# Minibinder design against a GntR family transcriptional regulator

Target, a GntR family transcriptional regulator: MIEIDLKSRKSIYEQVVRGIKEQILSGIIAPESKLPSVRELSKELTVNPNTVQKAFRHLESQGYIYSVSGVGSFAHSPQDIQPDERMIAQSMAQIRDDIRDLRMIIPDSHRFETTITSLLSELRESHLQGSHRSESPISESNHAAQPHTNTSKESQ

Starting binder: MSELERELERRLEELMERFPDDPPAVRAARRLIRRLREAKSPGDRRRAIEAILRFLAAVYEELERRQ

Folding the sequences together gives this model.
């Protein structure tokens, strides 16, 4: 499920949060499915239950999971995850810095712009074909990813 | 539309009545009903049905454990 790298510079907490986010967004954790409990996941990963609990609270505050009292935590559908303006701004700031660095690597403006456009096209294509477009030829998902319907989702 | 879809919607509505103090569960049930009703393609409809089945199975399994 989630692999914890003890040699990573990222904390165990950060790795748990990121792993769950990636599995939800990729569909490995199916939309609206129940996640393992804090206890079950802490045993599976050999991680302090308090760390898993903190990760779950963070994921819930970010809208990746929700709780049903007496039942457990469930994964949101990716299209129901509402953007947080502050998180968007933080991500955009990092992207802007990375793009500046890329421009120094690729000083030719045409090639730079083509590279960025190609990346955006690649990301769009990957979204349409499913969540697991790694170099593996095997897709376990039988569904095409979301079709081009984007999402007038209505949450209450 | 189909009898299955009507039954799934009825089950979600019953669930909303069981959790009046749990707004996230009510919001989830409402989203699932709306997604099923708004599905335009057979693929979207299938995904909506599968999501409802996963949600309902997990919830009713836990309710049976608690009794």
């Amino acid at each position: 499920m989630i692999e914890i790298d003890l040699k990573s510079r990222k904390s165990i907490y950060e790795q748990v949060v990121r792993g769950i986010k990636e599995q939800i967004l990729s569909g490995i954790i199916a939309p609206e499915s129940k996640l393992p409990s804090v206890r079950e996941l802490s045993k599976e990963l050999t991680v302090n239950p308090n760390t898993v609990q903190k990760a779950f609270r963070h994921l819930e505050s970010q809208g990746y999971i929700y709780s049903v009292s007496g039942v457990g935590s469930f994964a949101h559908s990716p299209q129901d995850i509402q953007p947080d303006e502050r998180m968007i701004a933080q991500s955009m700031a990092q992207i802007r810095d990375d793009i500046r660095d890329l421009r120094m690597i690729i000083p030719d403006s045409h090639r730079f712009e083509t590279t960025i456009t190609s990346l955006l096209s690649e990301l769009r294509e990957s979204h349409l074909q499913g969540s697991h477009r790694s170099e593996s030829p095997i897709s376990e998902s039988n569904h095409a990813a979301q079709p081009h319907t984007n999402t007038s989702k209505e949450s209450q | 539309m189909s009898e299955l879809e009507r039954e799934l919607e009825r089950r979600l509505e019953e669930l909303m009545e069981r959790f009046p103090d749990d707004p996230p569960a009510v919001r989830a049930a409402r989203r699932l009903i709306r997604r099923l009703r708004e599905a335009k393609s057979p693929g979207d409809r299938r995904r909506a049905i599968e999501a409802i089945l996963r949600f309902l199975a997990a919830v009713y399994e836990e309710l049976e454990r608690r009794q």

All structures here were predicted, and each mutation's effect on binding was inferred from those predictions rather than measured.

## Charged side chains around the interface

The first candidate was R31Y+R34K+E62F. Binder R31 formed salt bridges with target E32 and D80, binder E62 lay against target V71 and paired with target K34, and binder R34 had no consistent contact. Computed binding went down sharply, and the binder could not be placed reliably. Losing charge pairing at two sites was a plausible cause, though the mutations were not tested separately.

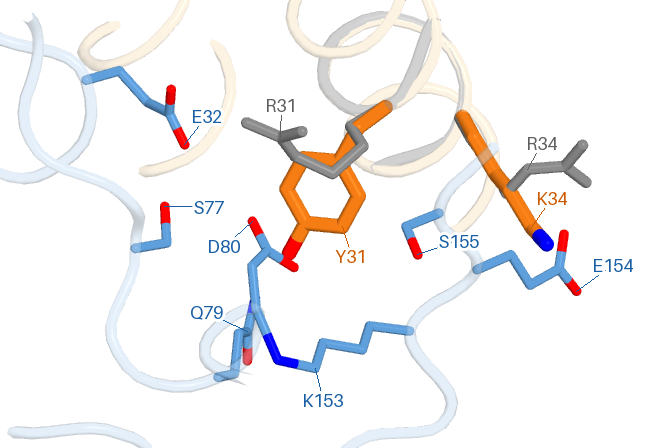
R31Y and R34K laid onto the parent's pose near target E32, S77, Q79 and D80, with old side chains gray, new ones orange and target residues blue. Throughout, dashed lines are the polar contacts of just the one model drawn; the text follows the consensus of the predictions, so the two can differ.

R54E reversed a charge on binder helix 3, where the arginine rested against target A30 and S33 and hydrogen-bonded to the backbone of target P31. Computed binding fell steeply, leaving no trustworthy pose. Glutamate cannot donate that hydrogen bond, and its negative charge may also have been repelled by target E32.

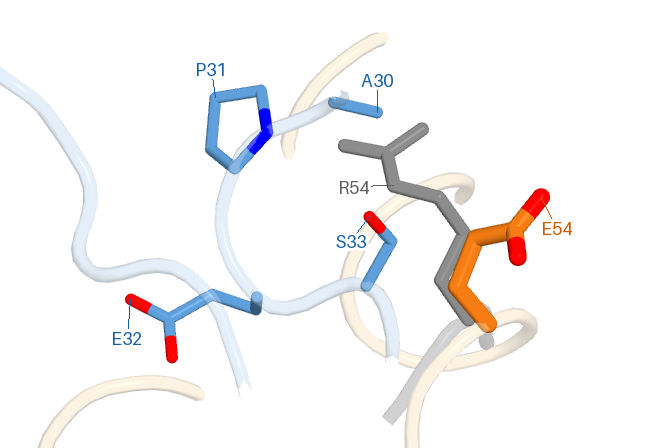
R54E beside target A30, P31, E32 and S33.

E50D shortened a helix 3 side chain that had no lasting contact with the target. Computed binding stayed about level, and the parent sequence was kept. The aspartate also stayed off the target, which probably explained the tolerance. Elsewhere, binder R54 lost contact with target S33, and binder R66 gained a hydrogen bond to the backbone of target G70.

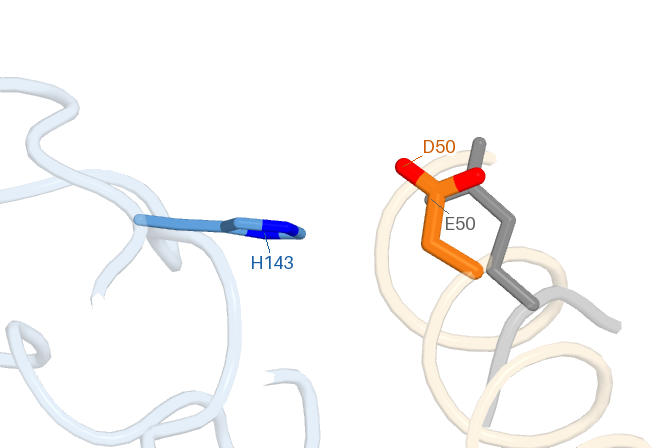
E50D, shown with target H143.

## The V68 strand and the face of helix 3

F19K replaced a phenylalanine in a binder loop that leaned on target V68. Computed binding hardly moved, so the mutation was not carried forward. The lysine still touched V68 and added a hydrogen bond to the backbone of target S69, while binder R66 again bonded to target G70. Lysine's hydrocarbon stem apparently stood in for the ring.

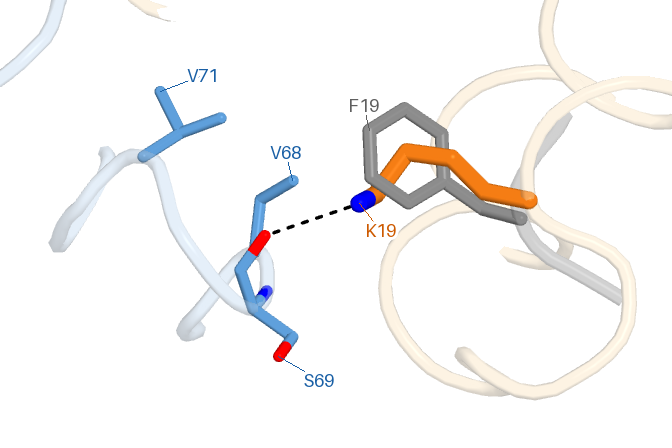
F19K near target V68, S69 and V71.

A58E put an acid in place of a helix 3 alanine that nestled against target K34 and F74. The result was a large drop in computed binding, with no dependable placement. Although a lysine was nearby, pairing with it probably could not repay the cost of pressing a longer, charged group against the F74 ring.

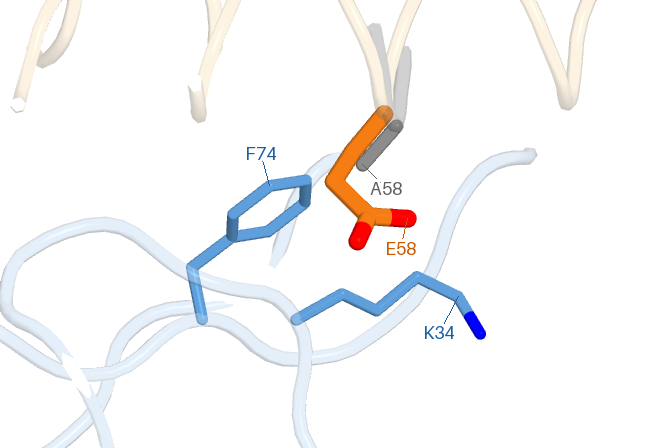
A58E next to target K34 and F74.

The next candidate combined F19M+R47Q+R54T. Binder F19 touched target V68, binder R47 had no stable contact, and binder R54 lay along the target loop from A30 to S33. Computed binding went down, and the pose became uncertain. Threonine is too short to reproduce arginine's reach to the target P31 backbone, which made R54T the likeliest cause, though it was not isolated.

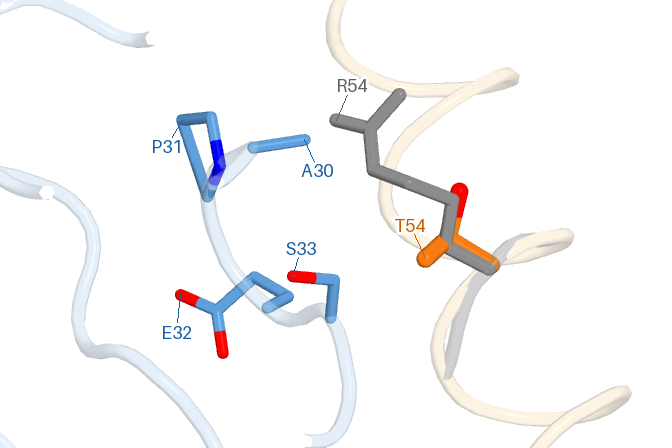
R54T laid onto the parent's pose, with target A30, P31, E32 and S33.

R47E reversed the charge of that non-contacting helix 3 arginine. Computed binding was essentially unchanged, and the parent sequence stood. The glutamate did not engage the target either, suggesting that charge mattered little here. The bond from binder R66 to target G70 reappeared, again without a clear benefit.

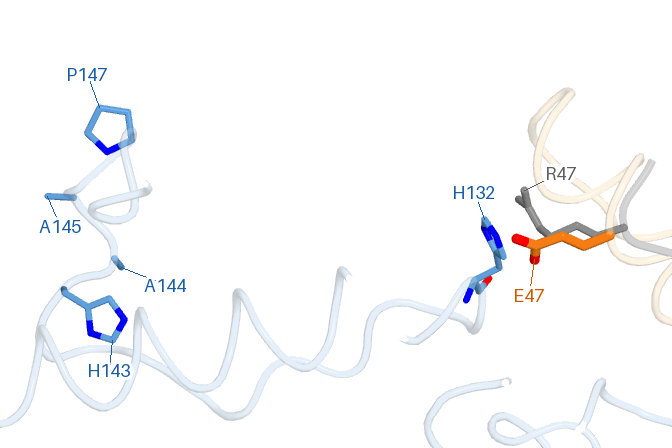
R47E, shown with target H132, H143, A144, A145 and P147.

In R46Y+F55Y+R66E, the main contact residue was binder F55, which sat on target Y66, V68 and F74. Binder R66 only grazed target G70, and binder R46 made no regular contact. Computed binding dropped heavily, and no reliable pose emerged. A tyrosine hydroxyl may have been hard to accommodate on this hydrophobic patch, but the other two mutations could also have contributed.

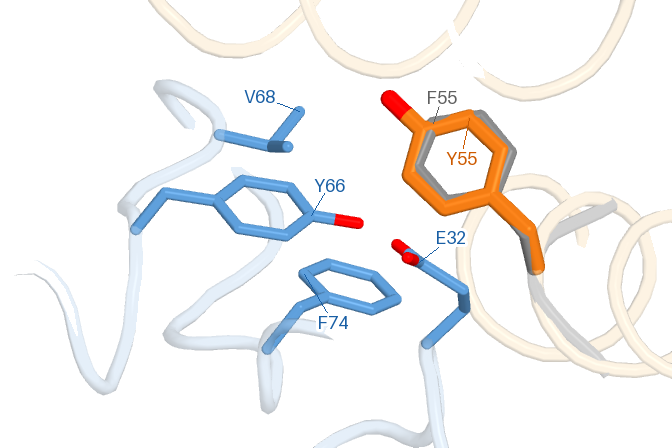
F55Y among target E32, Y66, V68 and F74.

R54Q offered a neutral amide in place of the binder arginine that bonded to the target P31 backbone. Computed binding went far down, and the binder's position was unresolved. Since glutamine carries no negative charge, repulsion alone could not explain the losses at this position. The site more likely needed arginine's length, its positive charge or both.

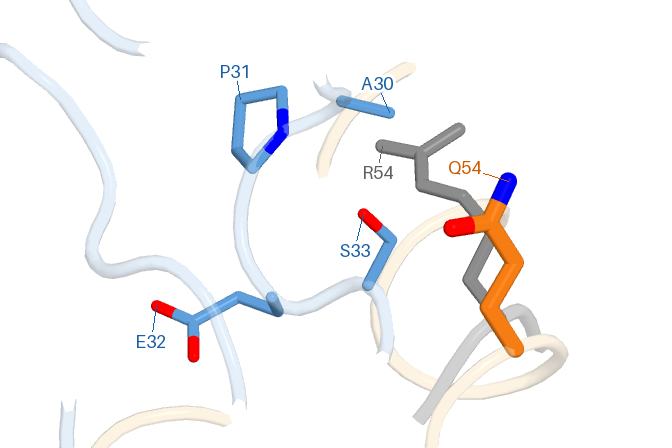
R54Q beside target A30, P31, E32 and S33.

## Helix 2 and the region around target E32

A25W placed tryptophan near the start of binder helix 2, where alanine touched target V68. A steep decline in computed binding followed, with no credible pose. The helix probably approached the target strand too closely to leave room for so large a ring.

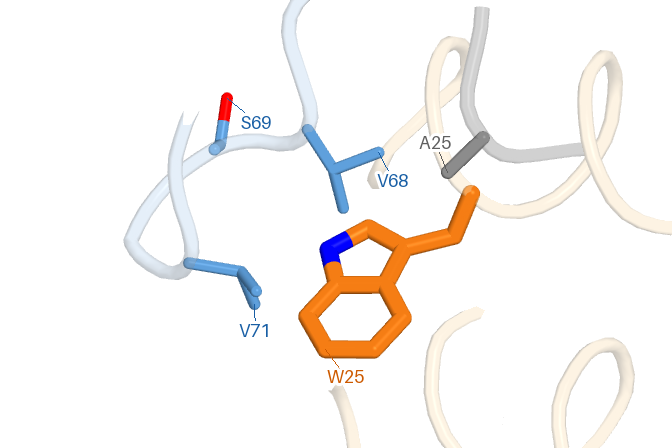
A25W near target V68, S69 and V71.

R27N+R35N+A51L altered both contacting helices. Binder R35 formed salt bridges with target E32 and D80 and a hydrogen bond with target S77, binder A51 touched target E32, and binder R27 had no persistent contact. Computed binding held roughly steady, and the parent sequence remained.

The pose shifted, with binder N35 only brushing target D80 and binder L51 covering target P31 and E32. Binder R54 gained contact with target E32, binder L63 with target V71, and binder R66 with the target G70 backbone. Either the R35 salt bridges were dispensable or the new contacts made up for them.

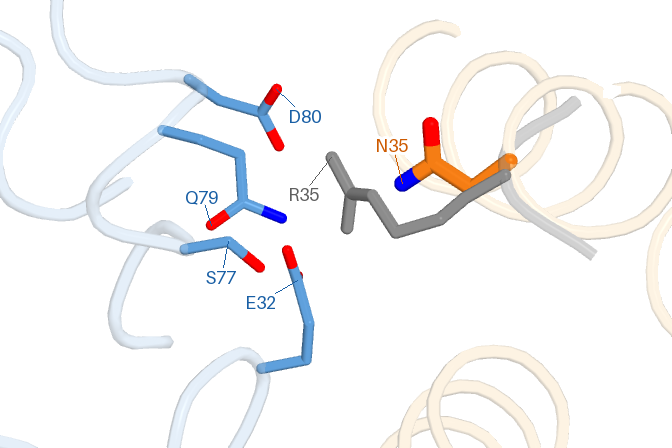
R35N with target E32, S77, Q79 and D80.

R31K+D44N+A51V changed the binder arginine that bridged target E32 and D80, a binder aspartate with no sustained contact, and the binder alanine beside target E32. Computed binding plunged, and the complex could not be modelled with confidence. R31K was a reasonable suspect, because lysine keeps the charge but lacks the broad guanidinium group suited to engaging two acids. The accompanying mutations left that unproven.

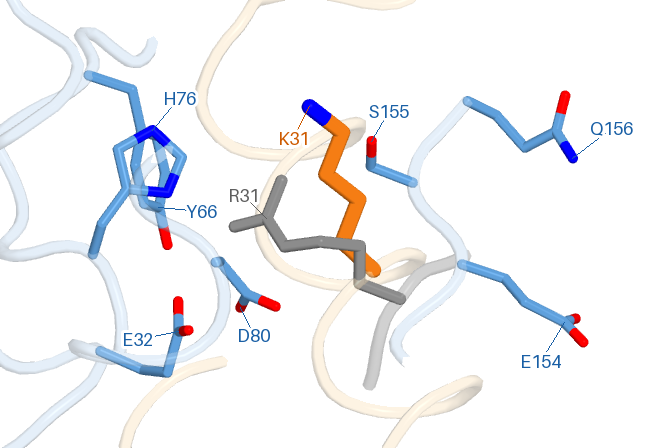
R31K laid onto the parent's pose, with target residues including E32, Y66, H76 and D80.

## The aromatic patch and its flanking loops

F55S removed the binder ring that lay across target Y66, V68 and F74. Computed binding went down by a wide margin, with no settled pose. This single mutation showed that the prediction depended on F55, probably because a small polar serine left the hydrophobic patch uncovered.

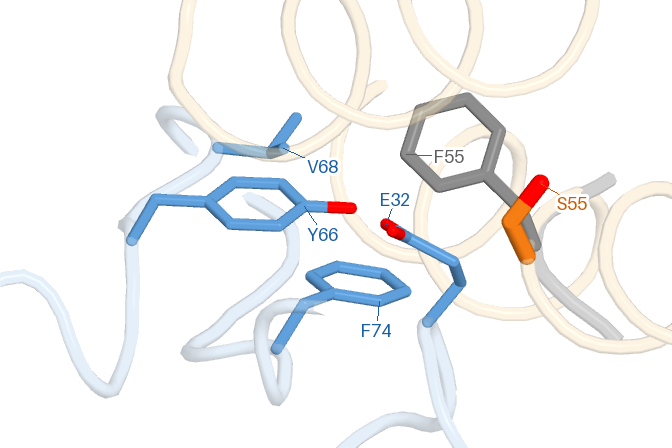
F55S laid onto the parent's pose, with target E32, Y66, V68 and F74.

F19L+R30Y+R54I put hydrophobic side chains at the binder's contact with target V68, at non-contacting binder R30, and at the arginine that bonded to target P31. The loss of computed binding was large, and placement was unreliable. Isoleucine has no side-chain hydrogen-bond donor, so the result fitted the other R54 replacements, although its share could not be separated.

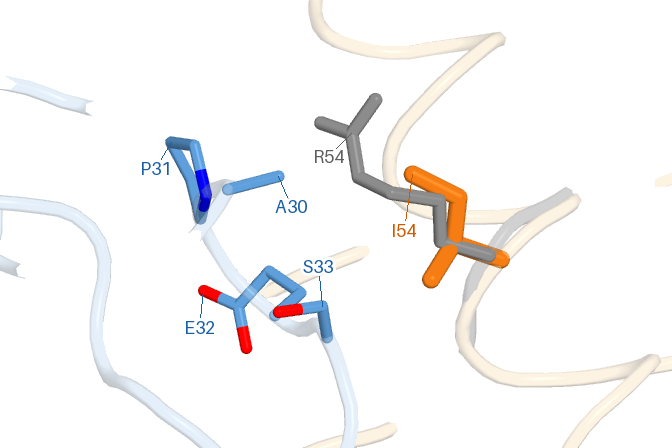
R54I beside target A30, P31, E32 and S33.

D22H changed a binder loop aspartate that hydrogen-bonded to both the backbone and the side chain of target S69. Computed binding sank sharply, and no convincing pose remained. The bulkier histidine probably could not match the geometry of the compact carboxylate. Aspartate just ahead of a helix may also have helped shape the binder's own backbone.

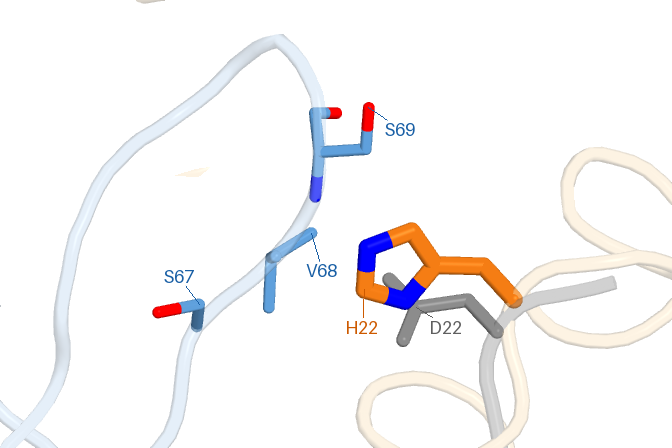
D22H near target S67, V68 and S69.

## Close approaches to the target's strands

P24G removed a proline at the start of binder helix 2 that lightly touched target Y66 and S67. Computed binding went up, and this candidate became the parent sequence. The glycine kept those faint contacts and added one with target V68. A smaller, more flexible residue may have let the helix settle against the strand, but the contacts changed too little to establish why.

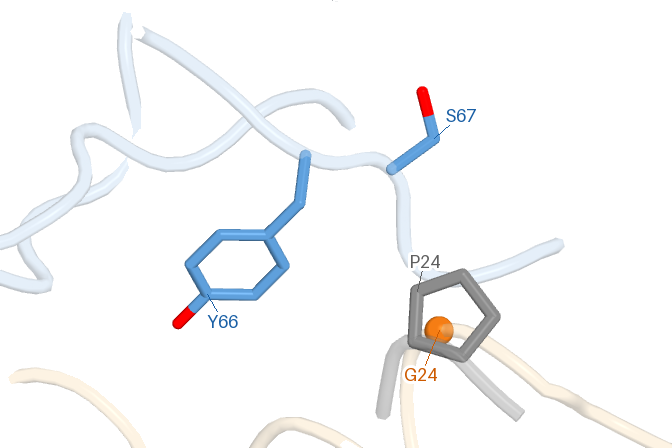
P24G beside target Y66 and S67.

A51I+I52S+A58P changed helix 3 of the new parent sequence. Binder A51 touched target E32, binder I52 had no consistent target contact, and binder A58 lay against target K34 and F74. Computed binding rose, and all three mutations were carried forward.

Binder I51 and P58 kept their predecessors' partners, and S52 stayed off the target. Binder R54 gained contact with target E32, while binder R35 gave up its bonds to target E32 and S77 and came to rest on target Q79. Isoleucine may have filled space better, and proline, unlike glutamate, offered F74 a compact nonpolar surface. Proline usually strains a helix, however, and no single mutation could be credited.

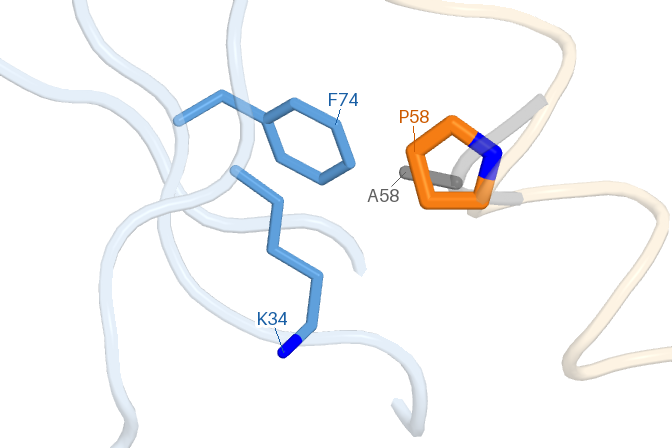
A58P next to target K34 and F74.

A25S added a hydroxyl to a binder alanine that now only skimmed target S67 and V68. Computed binding showed no real change, and the parent sequence was retained. The serine kept just a light contact with V68. Set beside the tryptophan result, this suggested that size mattered more here than modest polarity.

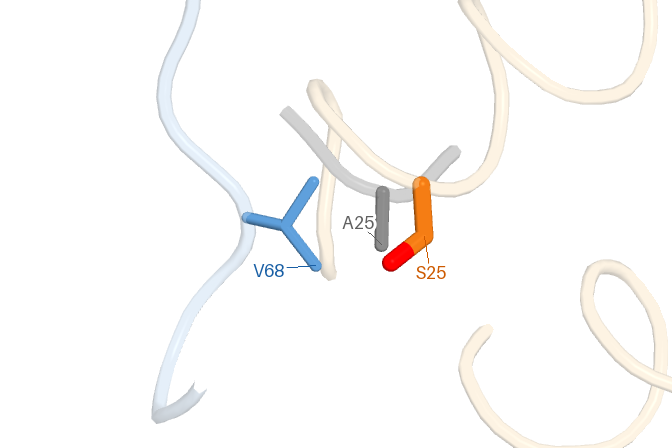
A25S beside target V68.

F19M was tested alone, in a parent sequence whose F19 no longer held a steady contact with the target. Computed binding went up, and the mutation was kept. Methionine restored the contact with target V68, and binder R66 gained a hydrogen bond to the backbone of target S69. The flexible side chain probably reached V68 more easily than the rigid ring. Its earlier appearance, alongside R47Q+R54T and in a different parent, had not revealed this benefit.

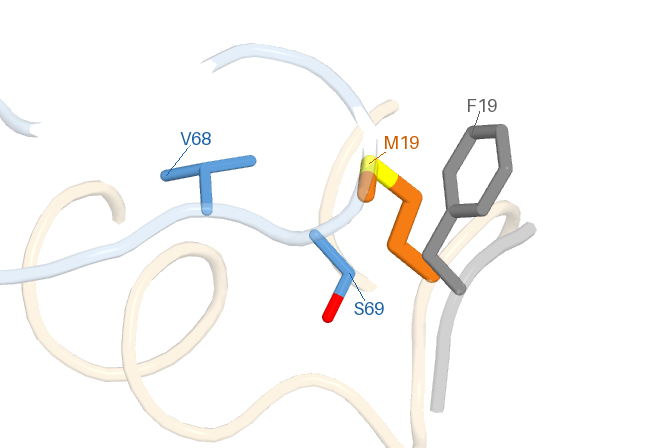
F19M near target V68 and S69.

## The interface as a whole

The best design carried F19M+P24G+A51I+I52S+A58P. Its computed binding was far above that of the starting binder, and its interface was predicted with confidence.

Final sequence: MSELERELERRLEELMERMPDDPGAVRAARRLIRRLREAKSPGDRRRAIEISLRFLAPVYEELERRQ

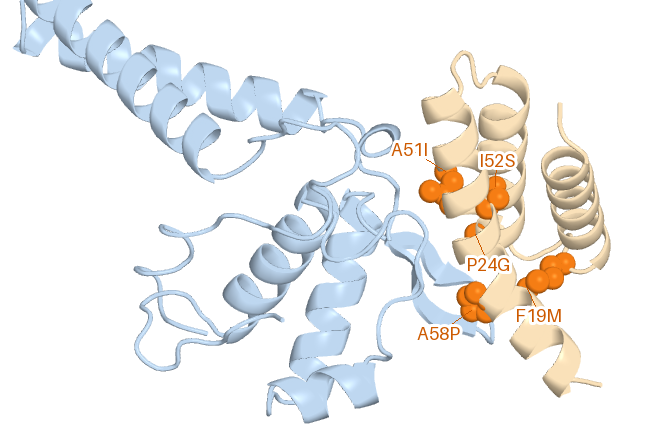
The whole final complex, with the target pale blue, the binder pale orange and side chains that differ from the start as orange spheres.

The predictions favored hydrophobic cover for target Y66, V68 and F74. Binder F55 lay on the two aromatic residues, with A28, P58 and V59 around it, while binder M19 and A25 met V68. Position 25 suited a small side chain, position 24 did better as glycine than proline, and position 58 accepted compact nonpolar residues. Isoleucine at binder 51, against target P31 and E32, and proline at 58 were supported only as part of a combined change.

Around that patch, the predictions favored specific polar partners: binder D22 for target S69, and binder R54 for the target P31 backbone. Binder R31, bridging target E32 and D80, also looked worth keeping, although it was never changed alone. Binder R35 appeared more negotiable, and positions 47 and 50 tolerated the substitutions tried singly.

The clearest things to avoid, by these predictions, were replacing binder R54, putting histidine at 22, stripping the ring from 55, adding bulk at 25 and placing an acid at 58.